# Design review of a minibinder against GreA

The starting design was an 87-residue helical minibinder, modelled with its third helix lying across strands and loops of the bacterial transcription elongation factor GreA. All structures and binding effects here were computed rather than measured, and may be mistaken.

Target sequence: MKKNYLSKEGYERLDNELRDLKTRGRREIAEEIAEARAKGDLSENAEYDAAKEAQGHLESRIAELENTLATSSIIDEKNIDDTKAYLLSTVTILNHNTNKEMQYTLVSKDEADFKAKKISVDSPIGQAILGKEVGDVVEADVPAGKLKLEIKKIERR

Starting binder sequence: SRKERMRRLLAELKAEVARLKKEGLSREETRRVITEMFKRLAGVFGDDDELRLIIMADQILLKGSPEEIFEQMEEALEYLEEEVDEQ

A model of the two together, with the target as the first chain:
């Protein structure tokens, strides 16, 4: 099962969006569909077709948010165990294949930036490192095969 | 020299990406092509860059559409080219 981590603020934002879509969003789409039906023949009703398509997009977003929230762990910065890698940790990683160290910061998918050495917690490597401690040796399944990494250092801002 | 081989490969891959963006590849086809391109890069750049190249590939392949994936690949190739030119 995929590990998802969110800040408290991030979780609250997504939860608020979900709640809004399930109440106001559904109500507005239902009103749009009813209004389109009242205006004419459904067989040639572009407003009805557009409203049904919008309904499909709405329900898809709701399902996505429900899944994200159900599979996420909330990280509280005040109670973070500093010995483990979490979102916004900067980790020094030893590649056992090359014996070379590299340093990366774990970030959300939208903040990933290979130029700034920011890796997504959603990536195979990010998932393998998440929740681990200094000295842990992990394997990540990447397209090129299996990668064996050791966590050498964990830093936070 | 290795630097010349790196430059040649990067130019080749940039041209290849520009062409492939127009072909409407499926997601599976796109994943395969990007993976092969990064294997070719690793073969020329060497072991010291292996982890970095793998991380770049992973992050590019997390994108949703072939269009987004190829846009990110172009950005990655440009970044590597700038890095090689600064050596």
């Amino acid at each position: 099962m995929k590990k998802n981590y969110l800040s408290k603020e991030g979780y609250e934002r997504l939860d608020n969006e979900l709640r809004d879509l399930k109440t106001r969003g559904r109500r507005e789409i239902a009103e749009e569909i009813a209004e389109a039906r009242a205006k004419g023949d459904l067989s040639e009703n572009a407003e009805y077709d557009a409203a049904k398509e919008a309904q499909g997009h709405l329900e898809s977003r709701i399902a996505e948010l429900e899944n994200t929230l159900a599979t996420s762990s909330i990280i509280d910065e005040k109670n973070i165990d500093d010995t483990k890698a979490y979102l916004l940790s900067t980790v020094t990683i030893l590649n056992h294949n090359t014996n070379k160290e590299m340093q990366y910061t774990l970030v959300s998918k939208d903040e990933a930036d290979f130029k700034a050495k920011k890796i997504s917690v959603d990536s195979p490597i990010g998932q393998a490192i998440l929740g681990k401690e200094v000295g842990d040796v992990v394997e990540a399944d990447v397209p090129a095969g299996k990668l064996k990494l050791e966590i050498k250092k964990i830093e936070r801002r | 020299s290795r630097k010349e081989r790196m430059r040649r490969l990067l130019a080749e891959l940039k041209a290849e990406v520009a062409r492939l963006k127009k072909e409407g590849l499926s997601r599976e086809e796109t994943r395969r092509v990007i993976t092969e391109m990064f294997k070719r890069l690793a073969g020329v750049f060497g072991d010291d860059d292996e982890l970095r190249l793998i991380i770049m590939a992973d992050q590019i392949l997390l994108k949703g559409s072939p269009e987004e994936i190829f846009e990110q690949m172009e950005e990655a190739l440009e970044y590597l080219e700038e890095e090689v030119d600064e050596q």

Along binder helix 3, Leu51, Ile54 and Ile55 met a hydrophobic target surface that included Met102, Tyr104, Ile119 and Leu147. Binder Met56, Ala76 and Tyr79 gathered around target Phe114. Helix 2 reached target Pro143, and the acidic loop before helix 3 lay beside target Thr98 and Lys100. Each mutant was built on the best design so far, called the reference, and compared with it.

## 1. Leu51→Tyr

Binder Leu51 rested against target Met102 and Leu147. Its replacement with tyrosine was evaluated for binding, and the prediction was strongly unfavorable. No reliable bound arrangement emerged, possibly because a bulky, hydroxyl-tipped ring fitted this hydrophobic site poorly.

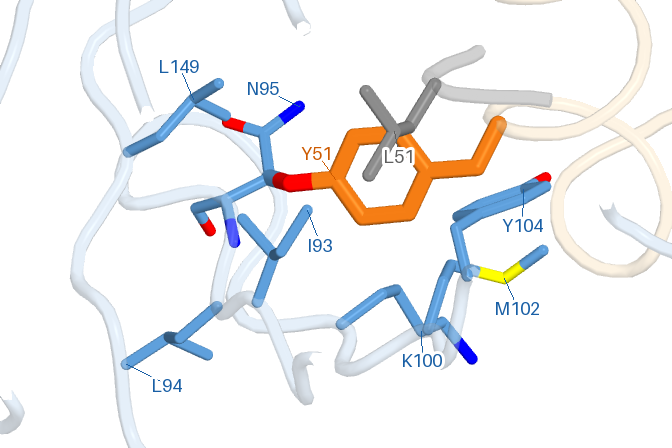
Binder Leu51→Tyr near target Ile93, Met102 and Tyr104, with the old side chain gray, the new one orange and target residues blue. Each close-up shows one of several predicted models, with close polar atoms joined by dashes; the text goes by what most predictions agree on, which may be fewer bonds.

## 2. Leu62→Met

Binder Leu62, farther along helix 3, touched target Asp122 and Ser123. Computationally, the methionine mutant bound comparably to the reference, which was retained. Met62 also reached target Lys109 and Ser120, but lost contacts with target Pro143 and Thr98 may have offset that gain.

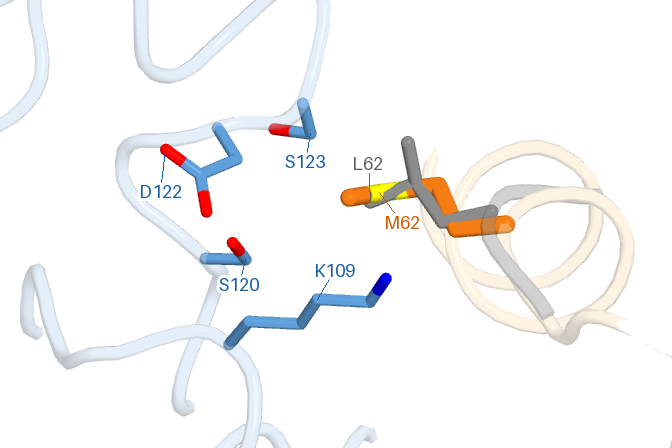
Binder Leu62→Met with target Lys109, Ser120, Asp122 and Ser123.

## 3. Glu50→Phe, Leu51→Lys and Leu62→Phe

Binder Glu50 contacted target Thr98, while the leucines sat as described above. With these replacements, predicted binding weakened sharply, and the binder could not be placed with confidence. Burying a charged lysine at position 51 was a plausible cause, though either phenylalanine could have contributed.

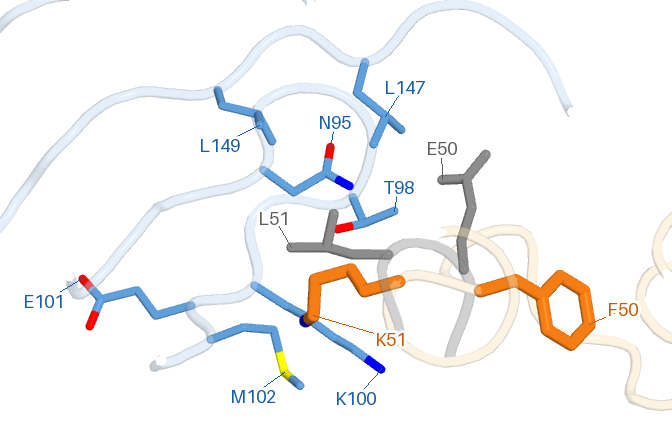
Binder Leu51→Lys and Glu50→Phe with target Thr98, Met102 and Leu147.

## 4. Gly43→Pro, Arg52→Pro and Ile54→Met

Binder Gly43 in helix 2 had no lasting target contact, Arg52 touched target Met102, and Ile54 met target Val142 and Leu147. With all three replaced, the modelled association seemed to improve greatly, and this mutant became the reference.

Met54 kept the isoleucine's partners and added target Pro143 and Ala144. Pro52 still touched target Met102, and Pro43 stayed off the interface. Elsewhere, binder Asp49 gained a hydrogen bond to target Asn95. Methionine's reach may have helped, as may proline stiffening the start of helix 3, but their effects were not separated.

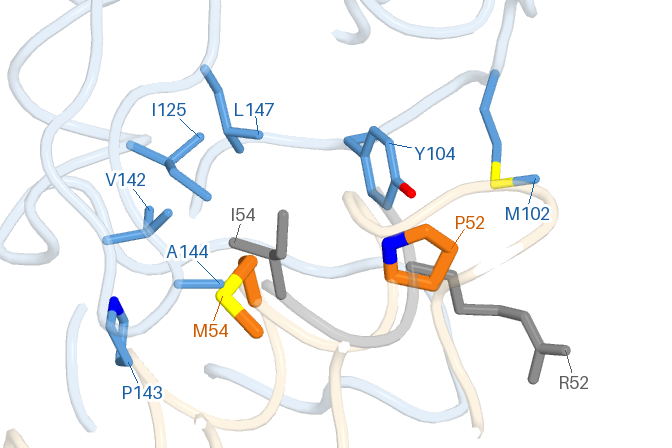
Binder Ile54→Met and Arg52→Pro with target Met102, Val142, Pro143 and Leu147.

## 5. Asp48→Tyr, Gln59→Arg and Ala76→Met

Binder Asp48 formed a salt bridge with target Lys100. Gln59 lay against target Ala112 and hydrogen-bonded to the backbone of target Phe114, a residue that binder Ala76 grazed. The computed verdict on replacing all three was strongly unfavorable. No dependable complex was obtained, perhaps reflecting lost polar pairings or crowding around Phe114.

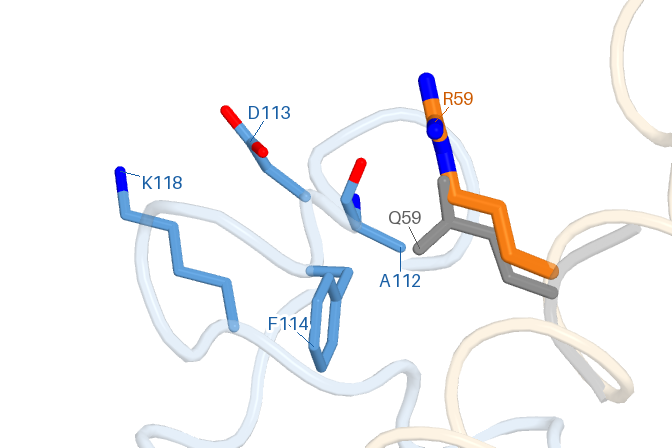
Binder Gln59→Arg with target Ala112, Asp113 and Phe114.

## 6. Lys39→Ala and Ala57→Gly

Binder Lys39 in helix 2 and Ala57 in helix 3 both touched target Pro143. Computationally, this mutant bound far less favorably than the reference. Ala39 only brushed target Ala144, Gly57 made no persistent contact, and binder Asp49 lost its hydrogen bond. Thinner packing or a helix loosened by glycine could explain the decline.

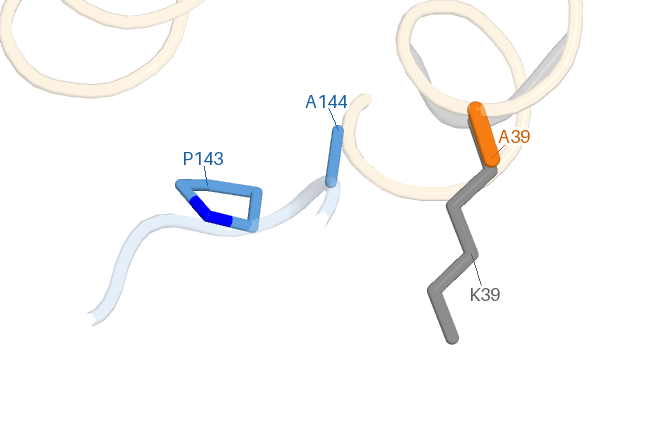
Binder Lys39→Ala with target Pro143 and Ala144.

## 7. Met56→Ala and Gln59→Asn

Binder Met56 and Gln59 both leaned on target Phe114, with the glutamine also bonding to its backbone. With both shortened, predicted binding weakened severely. The binder found no convincing placement. Alanine probably covered less of the ring, and asparagine may have fallen short of the backbone.

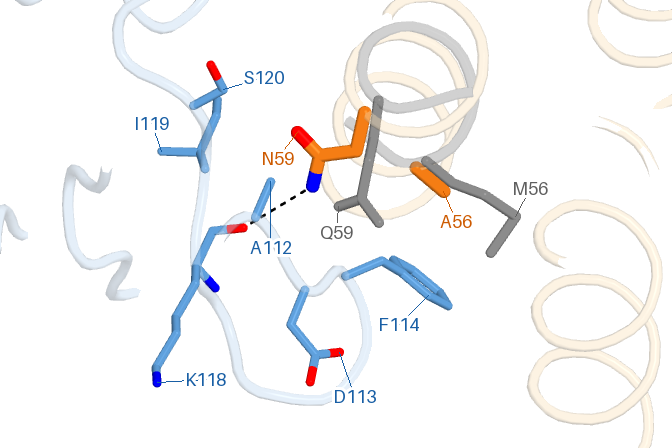
Binder Gln59→Asn and Met56→Ala with target Ala112, Phe114 and Ile119.

## 8. Met54→Tyr and Leu62→Met

Binder Met54 spanned target Val142, Pro143, Ala144 and Leu147, while Leu62 met target Asp122 and Ser123. With these replacements, the modelled association seemed to hold, and the reference stayed. Tyr54 gave up target Ala144 and Met62 added target Lys109. Position 54 apparently had room for a ring.

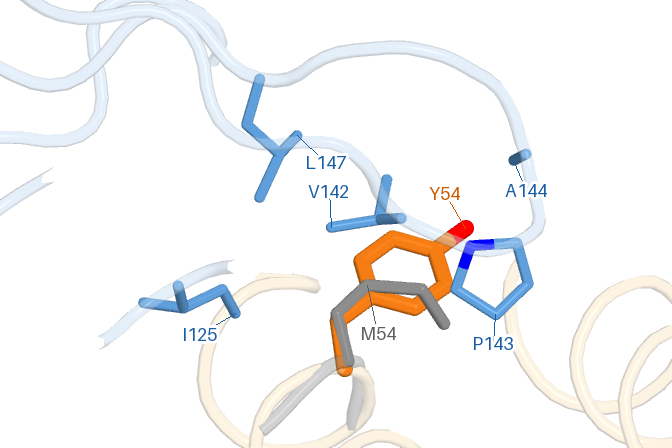
Binder Met54→Tyr with target Val142, Pro143, Ala144 and Leu147.

## 9. Gln72→Leu

Binder Gln72 in helix 4 made only glancing contact with target Phe114. Leucine was evaluated there, and the prediction was favorable, making this the new reference. Leu72 settled against Phe114, and binder Gln59 gained a hydrogen bond to the backbone of target Ala112. A nonpolar side chain probably suited the aromatic ring better than an amide did.

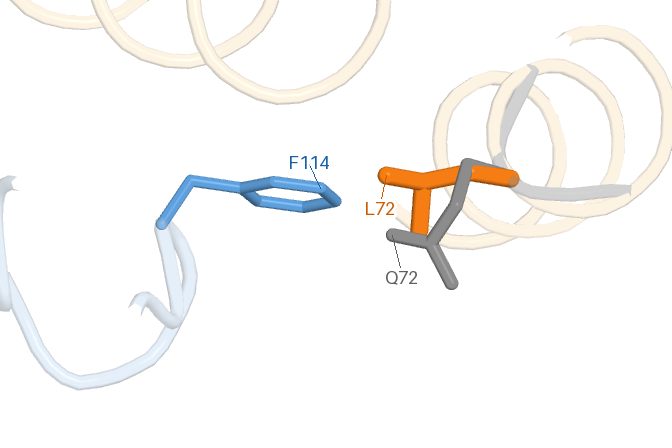
Binder Gln72→Leu with target Phe114.

## 10. Glu50→His

Binder Glu50 by now hydrogen-bonded to target Asn95 and Asn97 and touched target Leu147. Computationally, the histidine mutant bound much less favorably than the reference. His50 had no stable target contact, and neighboring Asp49 also lost its bond to target Asn95. Histidine likely could not reproduce the carboxylate's pairing with the asparagine amides.

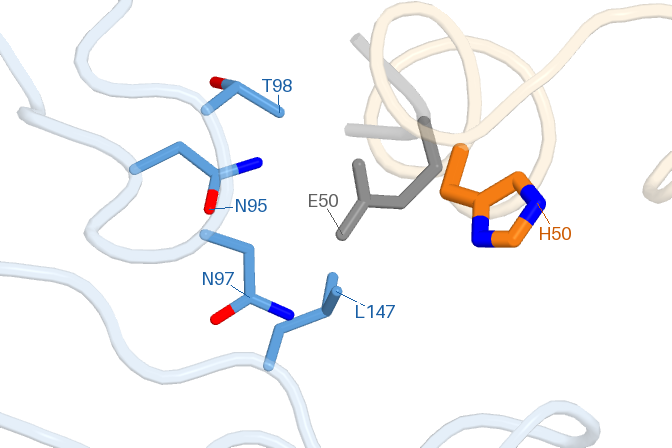
Binder Glu50→His with target Asn95, Asn97 and Leu147.

## 11. Asp49→His

Binder Asp49, in the loop, hydrogen-bonded to target Asn95 and lay against target Thr98 and Lys100. With histidine there, predicted binding weakened. His49 kept none of those contacts, suggesting that a small acid fitted better. A salt bridge gained between binder Asp48 and target Lys100 may have softened the loss.

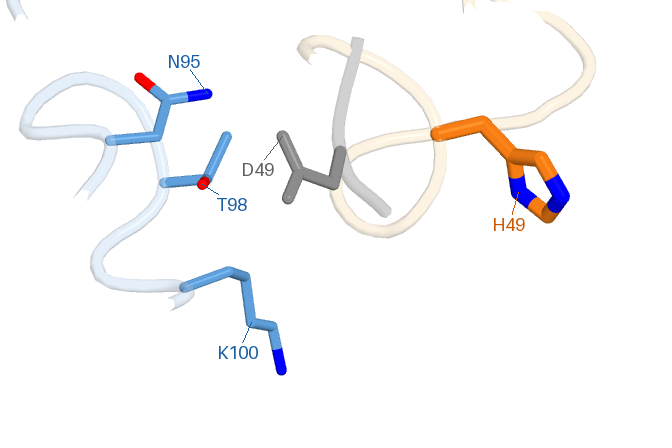
Binder Asp49→His with target Asn95, Thr98 and Lys100.

## 12. Ala42→Gln, Leu51→Phe and Ile55→Met

Binder Ala42 skimmed target Ala144, Leu51 met target Tyr104 and Leu149, and Ile55 met target Tyr104 and Ile119. With these replacements, the modelled association seemed to deteriorate greatly, leaving no trustworthy bound structure. A ring at position 51 may again have been too bulky, although the other replacements could share the blame.

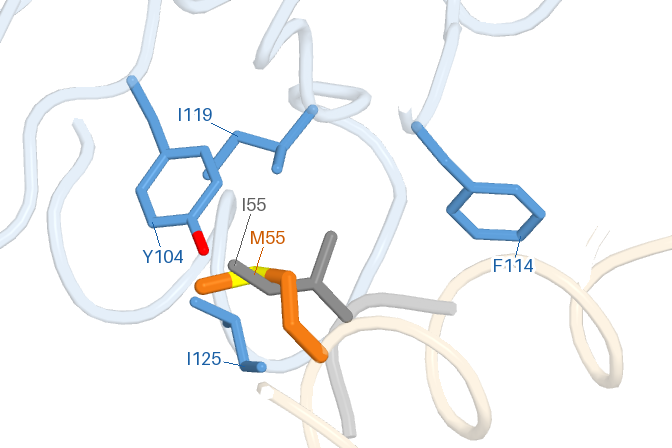
Binder Ile55→Met with target Tyr104, Ile119 and Ile125.

## 13. Ile55→Thr and Phe70→Leu

Binder Ile55 sat against target Tyr104 and Ile119, whereas Phe70 in helix 4 had no consistent target contact. The pair of replacements was evaluated, and the computed effect on binding was favorable, so both were carried forward. Thr55 kept the same partners, Leu70 remained off the interface, and binder Phe38 gained contact with target Pro143. These contacts did not clearly explain the gain.

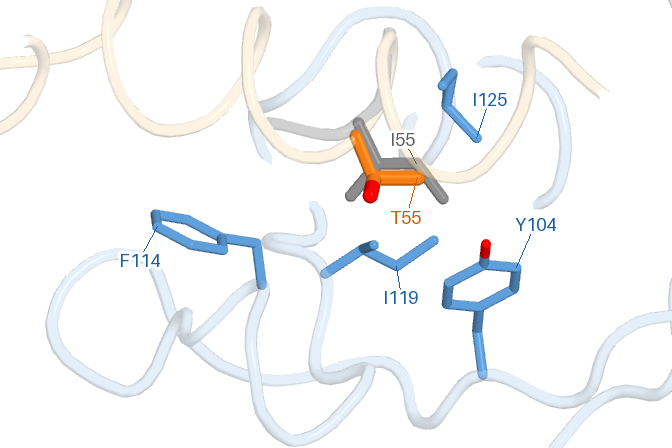
Binder Ile55→Thr with target Tyr104, Ile119 and Ile125.

## 14. Ala57→Val

Binder Ala57 lay against target Pro143. Computationally, the valine mutant bound less favorably than the reference. Val57 still touched Pro143, but binder Phe38 and Met54 no longer did, suggesting that the branched side chain held the target loop away from them.

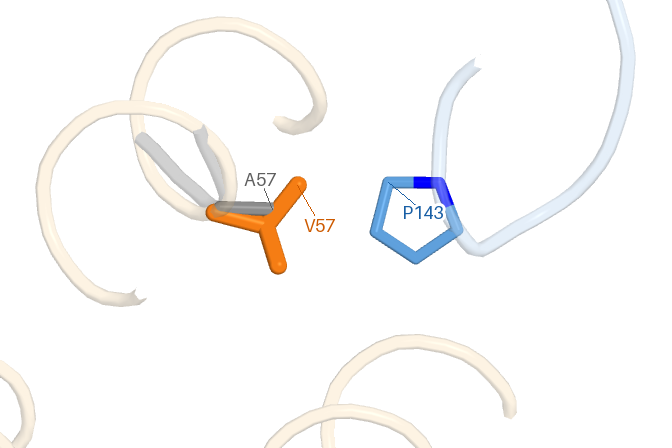
Binder Ala57→Val with target Pro143.

## 15. Leu62→Met

Binder Leu62 touched target Asp122 and Ser123, and its backbone now hydrogen-bonded to target Lys109. With methionine, predicted binding weakened. Met62 contacted Lys109 without that bond, while binder Phe38 and Asp49 lost contacts. Those losses may explain why a previously neutral replacement carried a cost here.

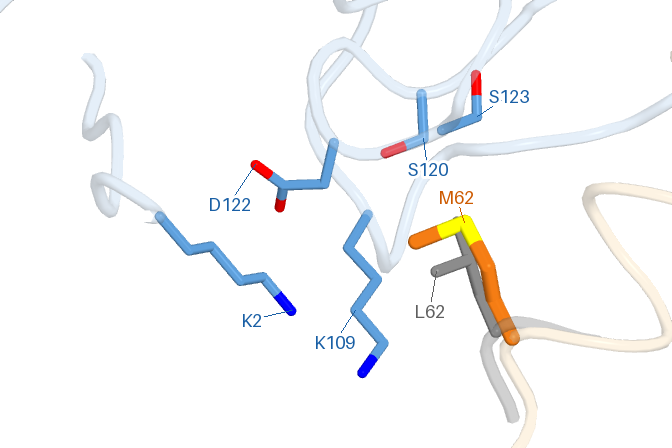
Binder Leu62→Met with target Lys109, Asp122 and Ser123.

## The best design and what the predictions favored

Mutant 13 was the best overall, with a confidently modelled interface and far better predicted binding than the start. It carried Gly43→Pro, Arg52→Pro, Ile54→Met, Ile55→Thr, Phe70→Leu and Gln72→Leu.

Final binder sequence: SRKERMRRLLAELKAEVARLKKEGLSREETRRVITEMFKRLAPVFGDDDELPLMTMADQILLKGSPEEILELMEEALEYLEEEVDEQ

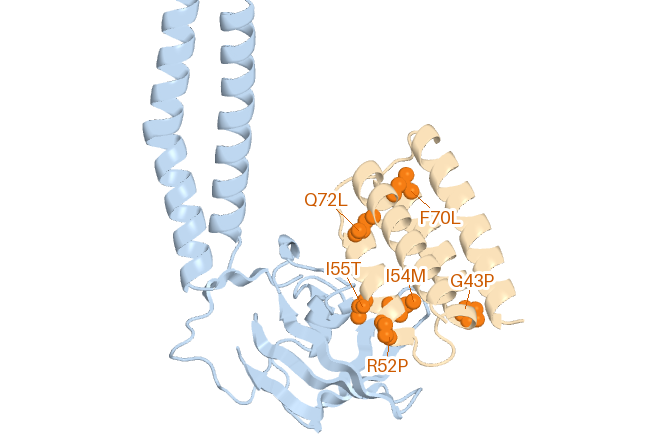
The final complex, with the target pale blue, the binder pale orange and side chains that differ from the start as orange spheres.

The predictions favored an interface carried by binder helix 3. Leucine suited position 51, against target Ile93, Tyr104 and Leu149, and threonine was accommodated at 55. The target loop around Pro143 was best met by a long hydrophobic side chain at 54 and a small alanine at 57. Target Phe114 favored nonpolar surroundings, supplied by binder Met56, Leu72, Ala76 and Tyr79, with Gln59 bonding to the nearby target backbone. At the polar edge, binder Asp49 and Glu50 provided carboxylates for the target's Asn95 and Asn97 region.

The predictions argued against tyrosine at binder position 51, histidine at 49 or 50, valine at 57 and, in the final background, methionine at 62. Lysine or phenylalanine at 51, shorter side chains at 39, 56 or 57, and replacements of Gln59 also looked risky, though each was tested only alongside other changes.